# Redesigning an antibody against a RelE/ParE family toxin

Our target is a bacterial RelE/ParE family toxin from a type II toxin-antitoxin system.

The target, whose residues carry no prefix: MRVFKTRTFQRWAAKSGVTDAMLRDVIAQMERGLIDVDLGGHLYKQRVALPGRGKSGSTRTIIATRFVDVLFFLYGFEKNDRDNISAKELALYRRLAHELLDMNDMQIVAALGKQILTEVSR

The starting antibody Fv, numbered sequentially along its heavy (H:) and light (L:) chains: VH: QVQLVQSGAEVKKPGASVKVSCKASGYDFTIYTIHWVRQAPGQGLEWMGYIDPLDGKTNYHQNFKDRVTMTRDTSISTAYMELSRLRSDDTAVYYCARFLRVLGVPIGFDPWGQGTTVTVSS VL: DIVMSQSPSSLSASVGDRVTITCKSSQSLSGTDDRVPSVAWYQQKPGKSPKLLIYWADTRQSGVPDRFSGSGSGTDFTLTISSLQPEDFATYYCQQDESGVTFGQGTKLEIK

A model of the two together, with the target as the first chain:
């Protein structure tokens, strides 16, 4: 399964010290069926283990995938001012997920070439 | 198959109004904005404005904002454009078009409706 | 409004020819740090609606033959047809969407 980050997520991950290795661990858990929150509409909210802090940390990611061929990290956030996703935020995430999951292979190649997306390294 | 299907041709007198419909199928109608573009006989393409089907927000080109109203009905996946106080130079083909984006980055119009001919004559 | 000036307004060419249509914007279309030009190209045949050919200045839409290509940055953009076919008779439009939406005036391509 190919895994991508949005530009927004990449910028957040860099600031937050979230590495591709940590993201691979999240993906491996999801592939084993360990889903933290199913938001519906192919969206998931997953915890990211930070070094020395375990999974009880406040770092969360929003993920779009059908668990077939592609997975997209959309958004990340730290420290809980807001545990719940508002209806307005969820509608926005569903719009973005739909845009991403509707891409064909040519559009993905184009988005990578324009650095709108980056691929998670192995 | 993604399609936009428009209402049939209209013949109007100066001073009247016309309302053109645009029915979407093959995708979630609320994801992308619907734009309206007209083309006078023998002329180029003229952008009129858009509606966001999610919340009904509109943005009109200054040349039309006093005479155009764009609406939608999400229950039947249909957008509408109404142009009032018609003049003879409003004679044109009127197109609806879906505006594609990825993560807010514009792609372009795909698909277009088949066009609706509006003739304004005394 | 950003003006999109196309050149030429019309041209006549033979099957197999290489054809280039240019579009010049009244201000730079580089965007911000994203560096993705918000420029698209459309083909319109008589009596038909426009068809998206190229987006982001150089990216071919799915189903568009590889003889169509786009290039350019800043204010200068081109559409190229590398080997003209009889079905390429049409009017071609450039379009920007960085600030509002504007179309070029069109280039009518006639095949002889």
């Amino acid at each position: 399964m190919r895994v991508f980050k949005t530009r927004t997520f990449q910028r957040w991950a860099a600031k937050s010290g979230v590495t591709d290795a940590m993201l691979r661990d999240v993906i491996a858990q999801m592939e084993r069926g360990l889903i933290d929150v199913d938001l519906g509409g192919h969206l998931y909210k997953q915890r990211v283990a930070l070094p020395g802090r375990g999974k009880s940390g406040s770092t969360r990611t929003i993920i779009a995938t059908r668990f077939v061929d592609v997975l997209f990290f959309l958004y990340g956030f730290e420290k809980n001012d807001r545990d719940n996703i508002s209806a307005k935020e969820l509608a926005l995430y569903r719009r973005l997920a739909h845009e991403l999951l509707d891409m064909n292979d040519m559009q993905i190649v184009a988005a990578l070439g324009k650095q709108i997306l980056t691929e998670v390294s192995r | 198959q993604v399609q936009l299907v428009q209402s049939g041709a209209e013949v109007k007198k100066p001073g009247a109004s016309v309302k053109v419909s645009c029915k979407a199928s093959g995708y979630d109608f609320t994801i992308y904005t619907i734009h309206w573009v007209r083309q006078a006989p023998g002329q180029g393409l003229e952008w009129m404005g858009y509606i966001d089907p999610l919340d009904g927000k509109t943005n009109y080109h200054q040349n039309f904002k006093d005479r155009v109203t764009m609406t939608r009905d999400t229950s039947i996946s249909t957008a509408y454009m109404e142009l009032s106080r018609l003049r003879s130079d409003d004679t044109a083909v009127y197109y609806c078009a879906r505006f594609l984006r990825v993560l807010g980055v514009p792609i372009g119009f795909d698909p277009w409706g088949q066009g609706t001919t509006v003739t304004v004559s005394s | 409004d950003i003006v999109m000036s196309q050149s030429p307004s019309s041209l006549s060419a033979s099957v197999g020819d290489r054809v280039t249509i240019t579009c010049k914007s009244s201000q730079s279309l580089s965007g911000t740090d994203d560096r993705v030009p918000s420029v698209a190209w459309y083909q319109q045949k008589p009596g038909k609606s426009p068809k998206l050919l190229i987006y982001w200045a150089d990216t071919r839409q799915s189903g568009v033959p590889d003889r169509f290509s786009g290039s350019g940055s800043g204010t200068d953009f081109t559409l190229t047809i590398s080997s003209l076919q009889p079905e390429d008779f049409a009017t071609y439009y450039c379009q920007q969407d960085e600030s509002g939406v504007t179309f070029g005036q069109g280039t009518k391509l006639e095949i002889k």

Every structure and binding outcome here is a computer prediction, not a measurement.

## H:R101->H and H:I107->G

We begin with H:R101->H and H:I107->G in CDR-H3, which together are predicted to impair binding severely. In the baseline, our best design so far, H:R101 sits near the target's R95, positive against positive, and H:I107 grazes Q107. Easing that repulsion sounds attractive, but glycine may loosen the loop. The candidate cannot be placed reliably on the target, so the cause stays open and we keep the baseline.

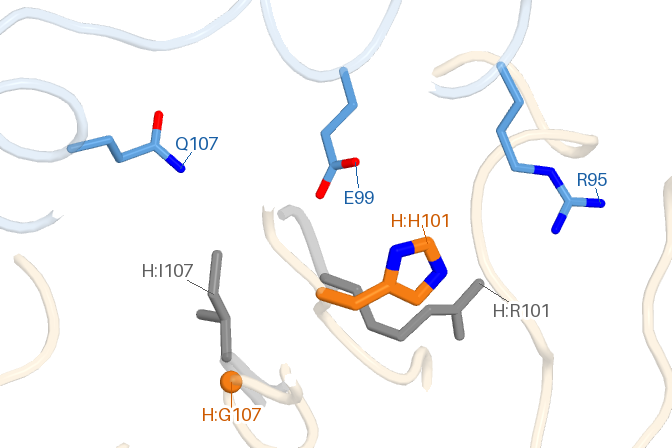
H:R101->H and H:I107->G, with old side chains in gray, new ones in orange, and target residues R95, E99 and Q107 in blue. These views use one predicted model apiece and draw its polar contacts as dashes; the text follows the consensus of the predictions, so the two can differ.

## L:W56->E and L:T59->L

With L:W56->E and L:T59->L in CDR-L2, predicted affinity is far lower. The baseline's L:W56 lies against A110, K114 and I116, while L:T59 only skims A110 and K114. No dependable arrangement emerges for the candidate, but a charged glutamate is probably a poor substitute for a broad ring on this largely nonpolar patch.

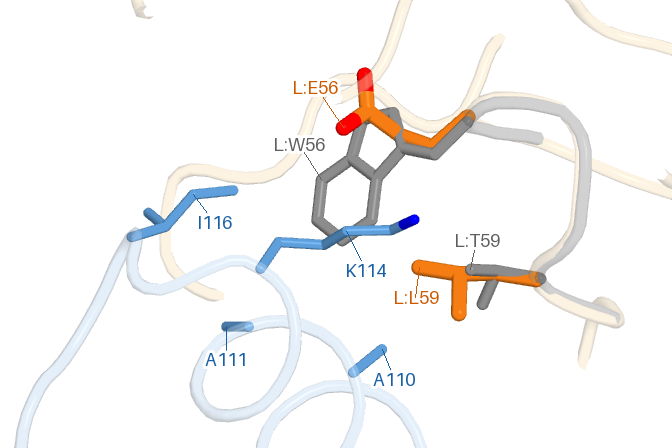
L:W56->E and L:T59->L, overlaid on the baseline's pose beside target residues A110, A111, K114 and I116.

## H:I31->V and L:T59->S

The pair H:I31->V and L:T59->S is predicted to improve binding. In CDR-H1, valine keeps the backbone hydrogen bond to R95 and the packing against H98, but gives up packing against R95. Serine skims A110 and K114 as threonine does, and nearby L:W56 now reaches A111. Perhaps the smaller side chains let the surfaces settle together. Both replacements enter the baseline.

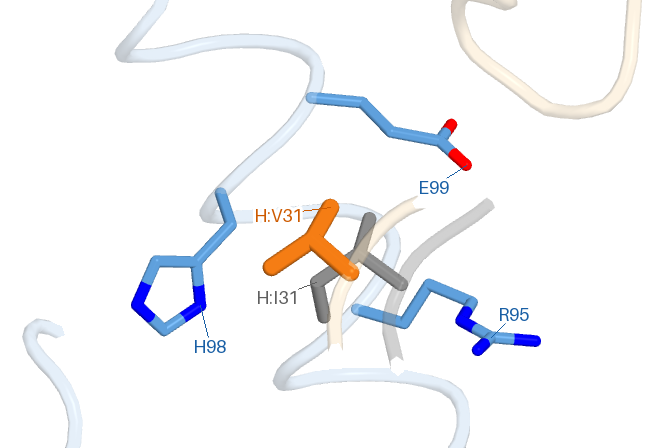
H:I31->V with target residues R95, H98 and E99.

## H:G104->A and L:S59->G

Next come H:G104->A and L:S59->G, which are expected to reduce affinity sharply. In CDR-H3, glycine brushes L96 and E99, and alanine brushes only E99. L:G59 loses the serine's light contact with A110 and K114, and the hydrogen bond from L:S62 to N104 disappears. A more flexible CDR-L2 could be responsible, though neither replacement is tested alone. We keep neither.

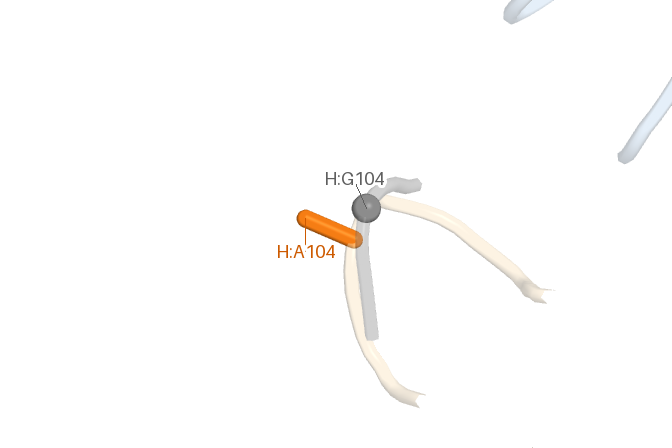
A close view of H:G104->A.

## H:Y32->L, L:R60->N and L:S62->D

Combining H:Y32->L, L:R60->N and L:S62->D is predicted to diminish binding greatly. H:Y32 rests on E99 and hydrogen-bonds to D102, whereas leucine, with no hydroxyl, merely grazes E99. L:D62 trades the N104 hydrogen bond for packing against M106, and L:N60 stays as marginal to M106 as the arginine. The lost hydrogen bonds are a plausible cause, and the baseline stands.

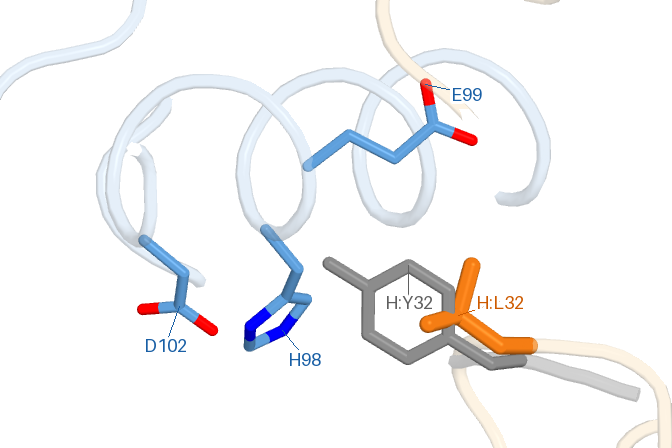
H:Y32->L with target residues H98, E99 and D102.

## H:G104->R and L:R60->L

Making H:G104->R and L:R60->L leaves predicted affinity about the same. The new arginine brushes E99 without the glycine's faint contact with L96, and L:L60 remains at the fringe of M106. These sites appear to tolerate very different side chains, but we carry neither forward.

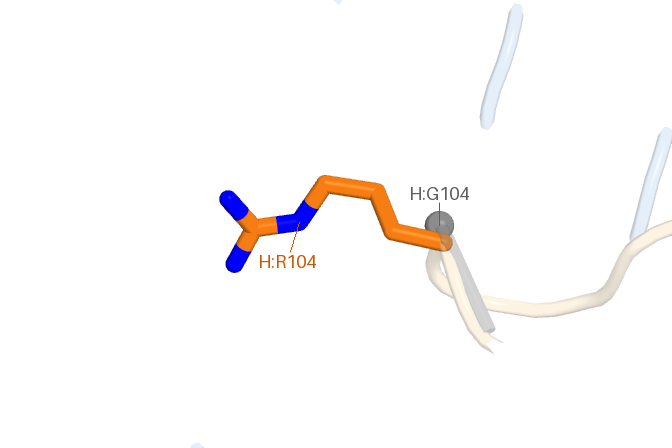
A close view of H:G104->R.

## L:R35->Y and L:D58->Y

For L:R35->Y with L:D58->Y, predicted affinity is much lower. In this baseline, L:R35 of CDR-L1 has no lasting partner, but L:D58 forms a salt bridge with K114, which tyrosine cannot supply. That makes the lost charge our suspect, although the candidate's placement is too uncertain to check.

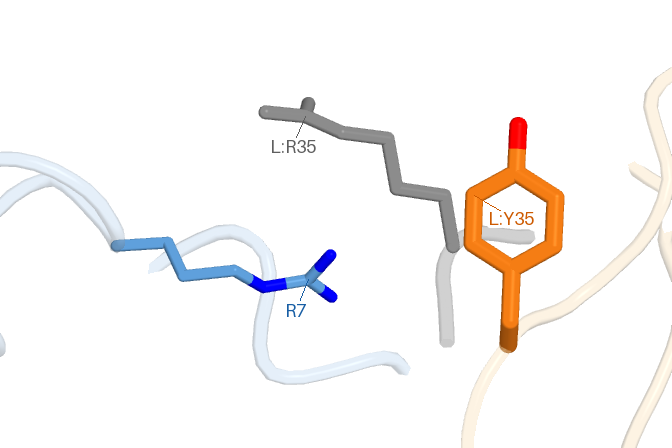
L:R35->Y, overlaid on the baseline's pose near target residue R7.

## H:L54->D, H:R101->W and L:V36->D

The trio H:L54->D, H:R101->W and L:V36->D is predicted to impair binding heavily. In the baseline, H:L54 of CDR-H2 leans on R95, L:V36 nestles against K114 and I116, and H:R101 pairs with E99 despite the nearby R95. The candidate yields no trustworthy complex. Putting charges at packing sites may be costly, as may the bulky tryptophan, and we cannot separate these effects.

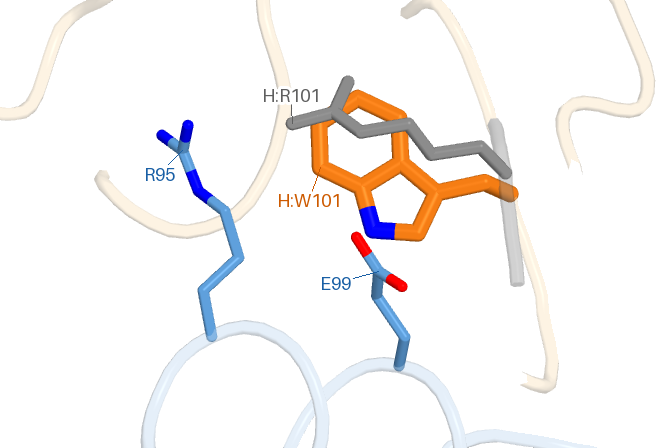
H:R101->W, overlaid on the baseline's pose beside target residues R95 and E99.

## H:V105->K and L:V39->L

Now take H:V105->K and L:V39->L, which are predicted to boost binding. Where H:V105 hardly reaches I116, lysine packs against it, presumably using its long hydrocarbon stem. Neither L:V39 nor L:L39 holds a target contact. Elsewhere in CDR-L1, L:D33 gains a salt bridge with R7 and L:R35 a backbone hydrogen bond to K114, while L:W56 lets go of A111. Some benefit may therefore be indirect. This candidate becomes the baseline.

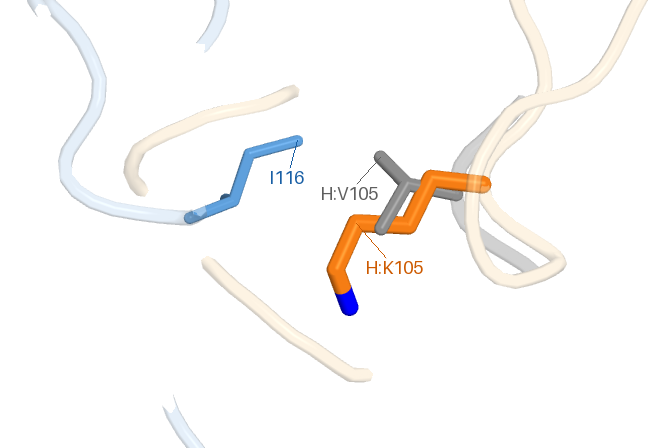
H:V105->K with target residue I116.

## H:Y32->H and L:D33->Y

Together, H:Y32->H and L:D33->Y are expected to reduce affinity. Histidine loses the hydrogen bond to D102 and only grazes E99, and L:Y33 turns the R7 salt bridge into a glancing touch. L:R35 also loses its hydrogen bonds to K114 and Q115. L:W56 regains A111, apparently too little to offset these polar losses, so we keep the baseline.

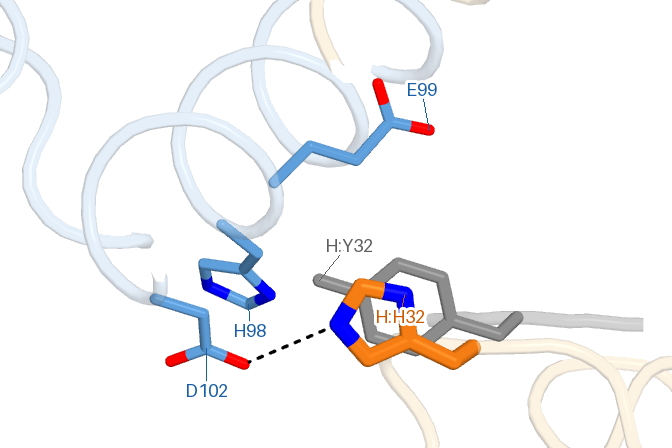
H:Y32->H with target residues H98, E99 and D102.

## H:T33->E, H:L54->Y and H:V102->I

With H:T33->E, H:L54->Y and H:V102->I, predicted affinity is higher. Isoleucine, one carbon larger than valine, keeps the packing against M103 and extends it to Q107. H:Y54 lightly touches A91 as well as R95, and H:E33, like the threonine, has no persistent contact. Fuller packing is a reasonable explanation, but the credit belongs to the set, and all three join the baseline.

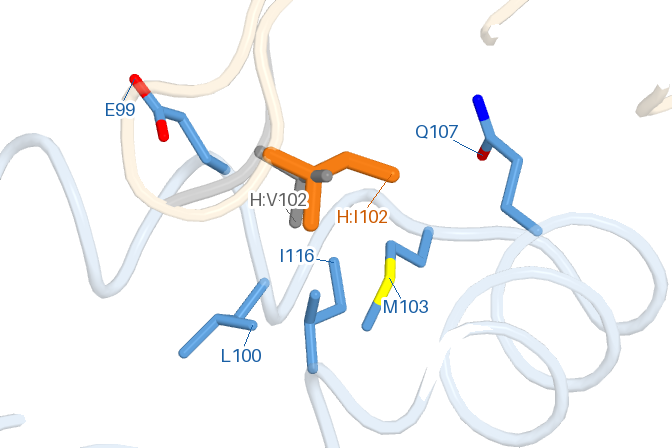
H:V102->I among target residues E99, L100, M103, Q107 and I116.

## H:D28->T, H:G104->Q and L:G31->Q

The candidate carrying H:D28->T, H:G104->Q and L:G31->Q is predicted to bind much like the baseline. Threonine packs against H98, which the aspartate only skims. H:Q104 keeps the backbone hydrogen bond to E99, adds a side-chain one, and lies against L92 and L96. L:Q31, like the glycine, stays unengaged. However, L:D33 loses its salt bridge with R7, which may cancel the gains. The baseline stays.

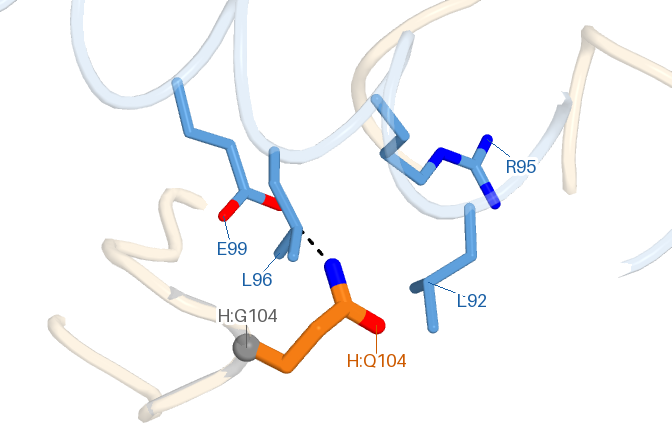
H:G104->Q with target residues L92, R95, L96 and E99.

## H:R101->A and H:G104->Q

Pairing H:R101->A with H:G104->Q makes little difference to predicted affinity. By now H:R101 only brushes E99, and alanine does likewise, so the arginine seems dispensable here. Glutamine again meets L92 and L96, but the backbone hydrogen bond to E99 goes, as does the packing of L:R35 against R7. We adopt neither replacement.

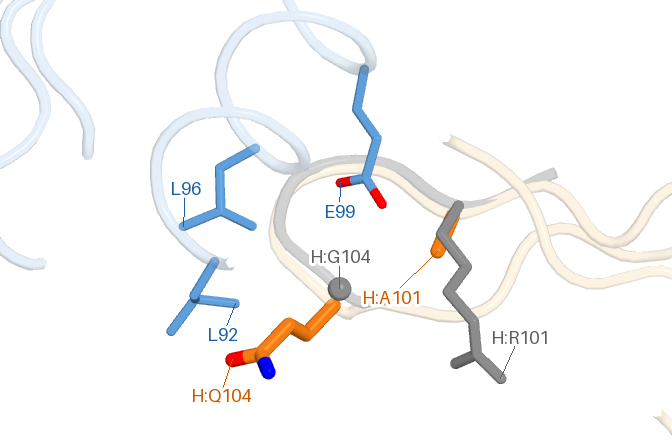
H:G104->Q and H:R101->A with target residues L92, L96 and E99.

## H:D28->T and H:R101->A

H:D28->T alongside H:R101->A is expected to leave affinity essentially unchanged. Threonine firms up the contact with H98, alanine retains a faint touch on E99, and L:R35 stops packing against R7. It looks like an even trade, and the baseline holds.

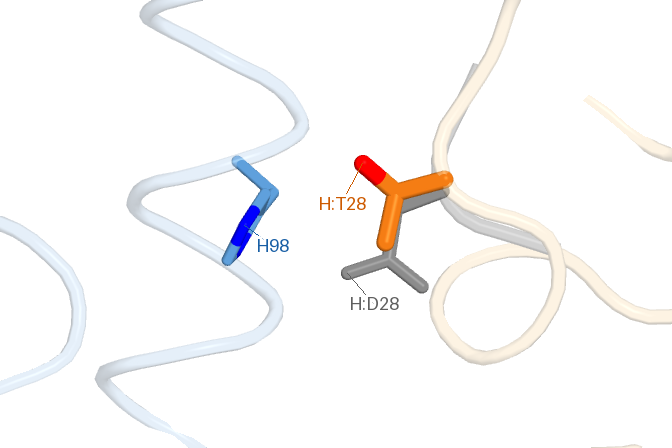
H:D28->T with target residue H98.

## H:R101->A and L:T32->S

With H:R101->A and L:T32->S, predicted binding hardly moves. Alanine skims E99 as arginine does, and neither L:T32 nor L:S32 engages the target steadily. H:Y32 loses its packing against E99, at no evident net cost. We stay with the baseline.

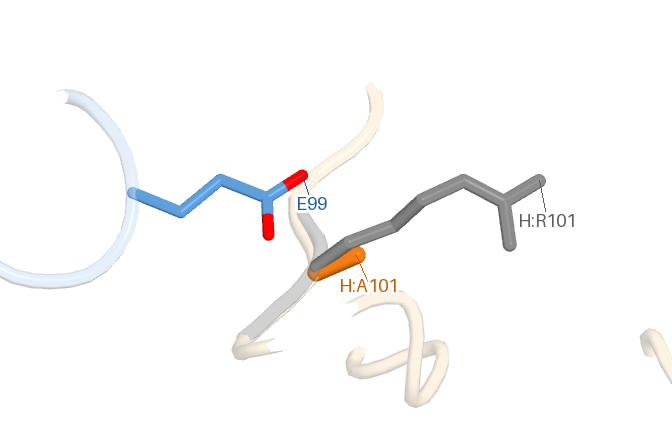
H:R101->A with target residue E99.

## H:D28->T and L:D34->R

Introducing H:D28->T and L:D34->R gives similar predicted affinity. Threonine again settles against H98, while L:R35 loses its R7 packing and Q115 hydrogen bond. Why is the charge reversal tolerated? L:D34 pairs with R7 in the starting design, but here L:D33 has that role. Neither L:D34 nor L:R34 has a steady partner, which probably explains it. The baseline is retained.

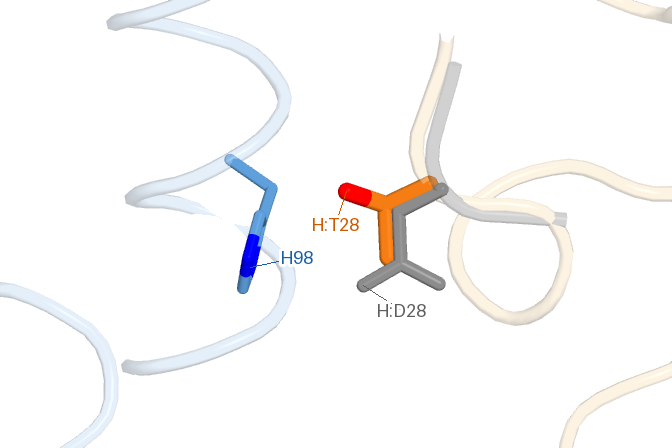
H:D28->T beside target residue H98.

## The resulting design and what the predictions favor

The best design overall carries H:I31->V, H:T33->E, H:L54->Y, H:V102->I, H:V105->K, L:V39->L and L:T59->S. Its predicted affinity is far higher than the starting design's, and its interface is modelled with confidence.

Its sequence: VH: QVQLVQSGAEVKKPGASVKVSCKASGYDFTVYEIHWVRQAPGQGLEWMGYIDPYDGKTNYHQNFKDRVTMTRDTSISTAYMELSRLRSDDTAVYYCARFLRILGKPIGFDPWGQGTTVTVSS VL: DIVMSQSPSSLSASVGDRVTITCKSSQSLSGTDDRVPSLAWYQQKPGKSPKLLIYWADSRQSGVPDRFSGSGSGTDFTLTISSLQPEDFATYYCQQDESGVTFGQGTKLEIK

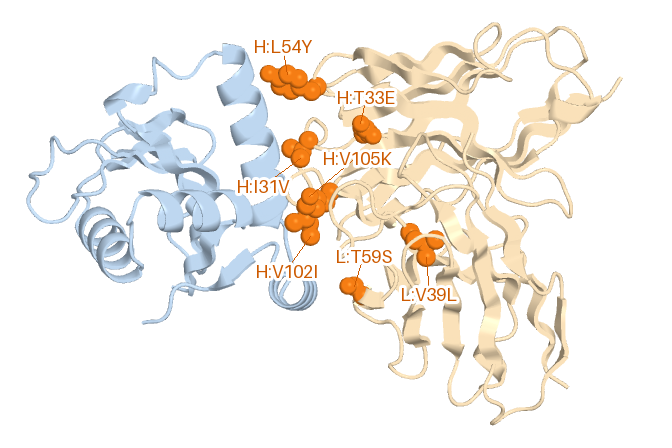
The whole final complex, with the target in pale blue, the binder in pale orange, and side chains that differ from the start as orange spheres.

So what does this target want? Along the helix from R95 to D102, the predictions favor polar partners: an acid at H:D52 for R95, and a tyrosine at H:Y32 that rests on E99 and hydrogen-bonds to D102. Backbone hydrogen bonds link H:T30 and H:V31 to R95, and H:L103 and H:G104 to E99. Beside these they favor aliphatic packing, with H:I102 against M103 and Q107, and H:L103 against T6 and L100.

In the light chain, they favor a large aromatic at L:W56 over A110, K114 and I116, supported by L:Y55 and nonpolar L:V36. Acids at L:D58 and L:D33 meet K114 and R7, while L:S62 hydrogen-bonds to N104, and L:R35 to K114 and Q115.

They disfavor acids at the nonpolar packing sites, losing those salt bridges, exchanging H:Y32 for leucine or histidine, and possibly new glycines in the loops. Extra packing from H:T28 or H:Q104 brings no clear predicted gain. Since every candidate combines replacements, each preference is an inference, but together they favor preserving the polar anchors while adjusting the packing around them.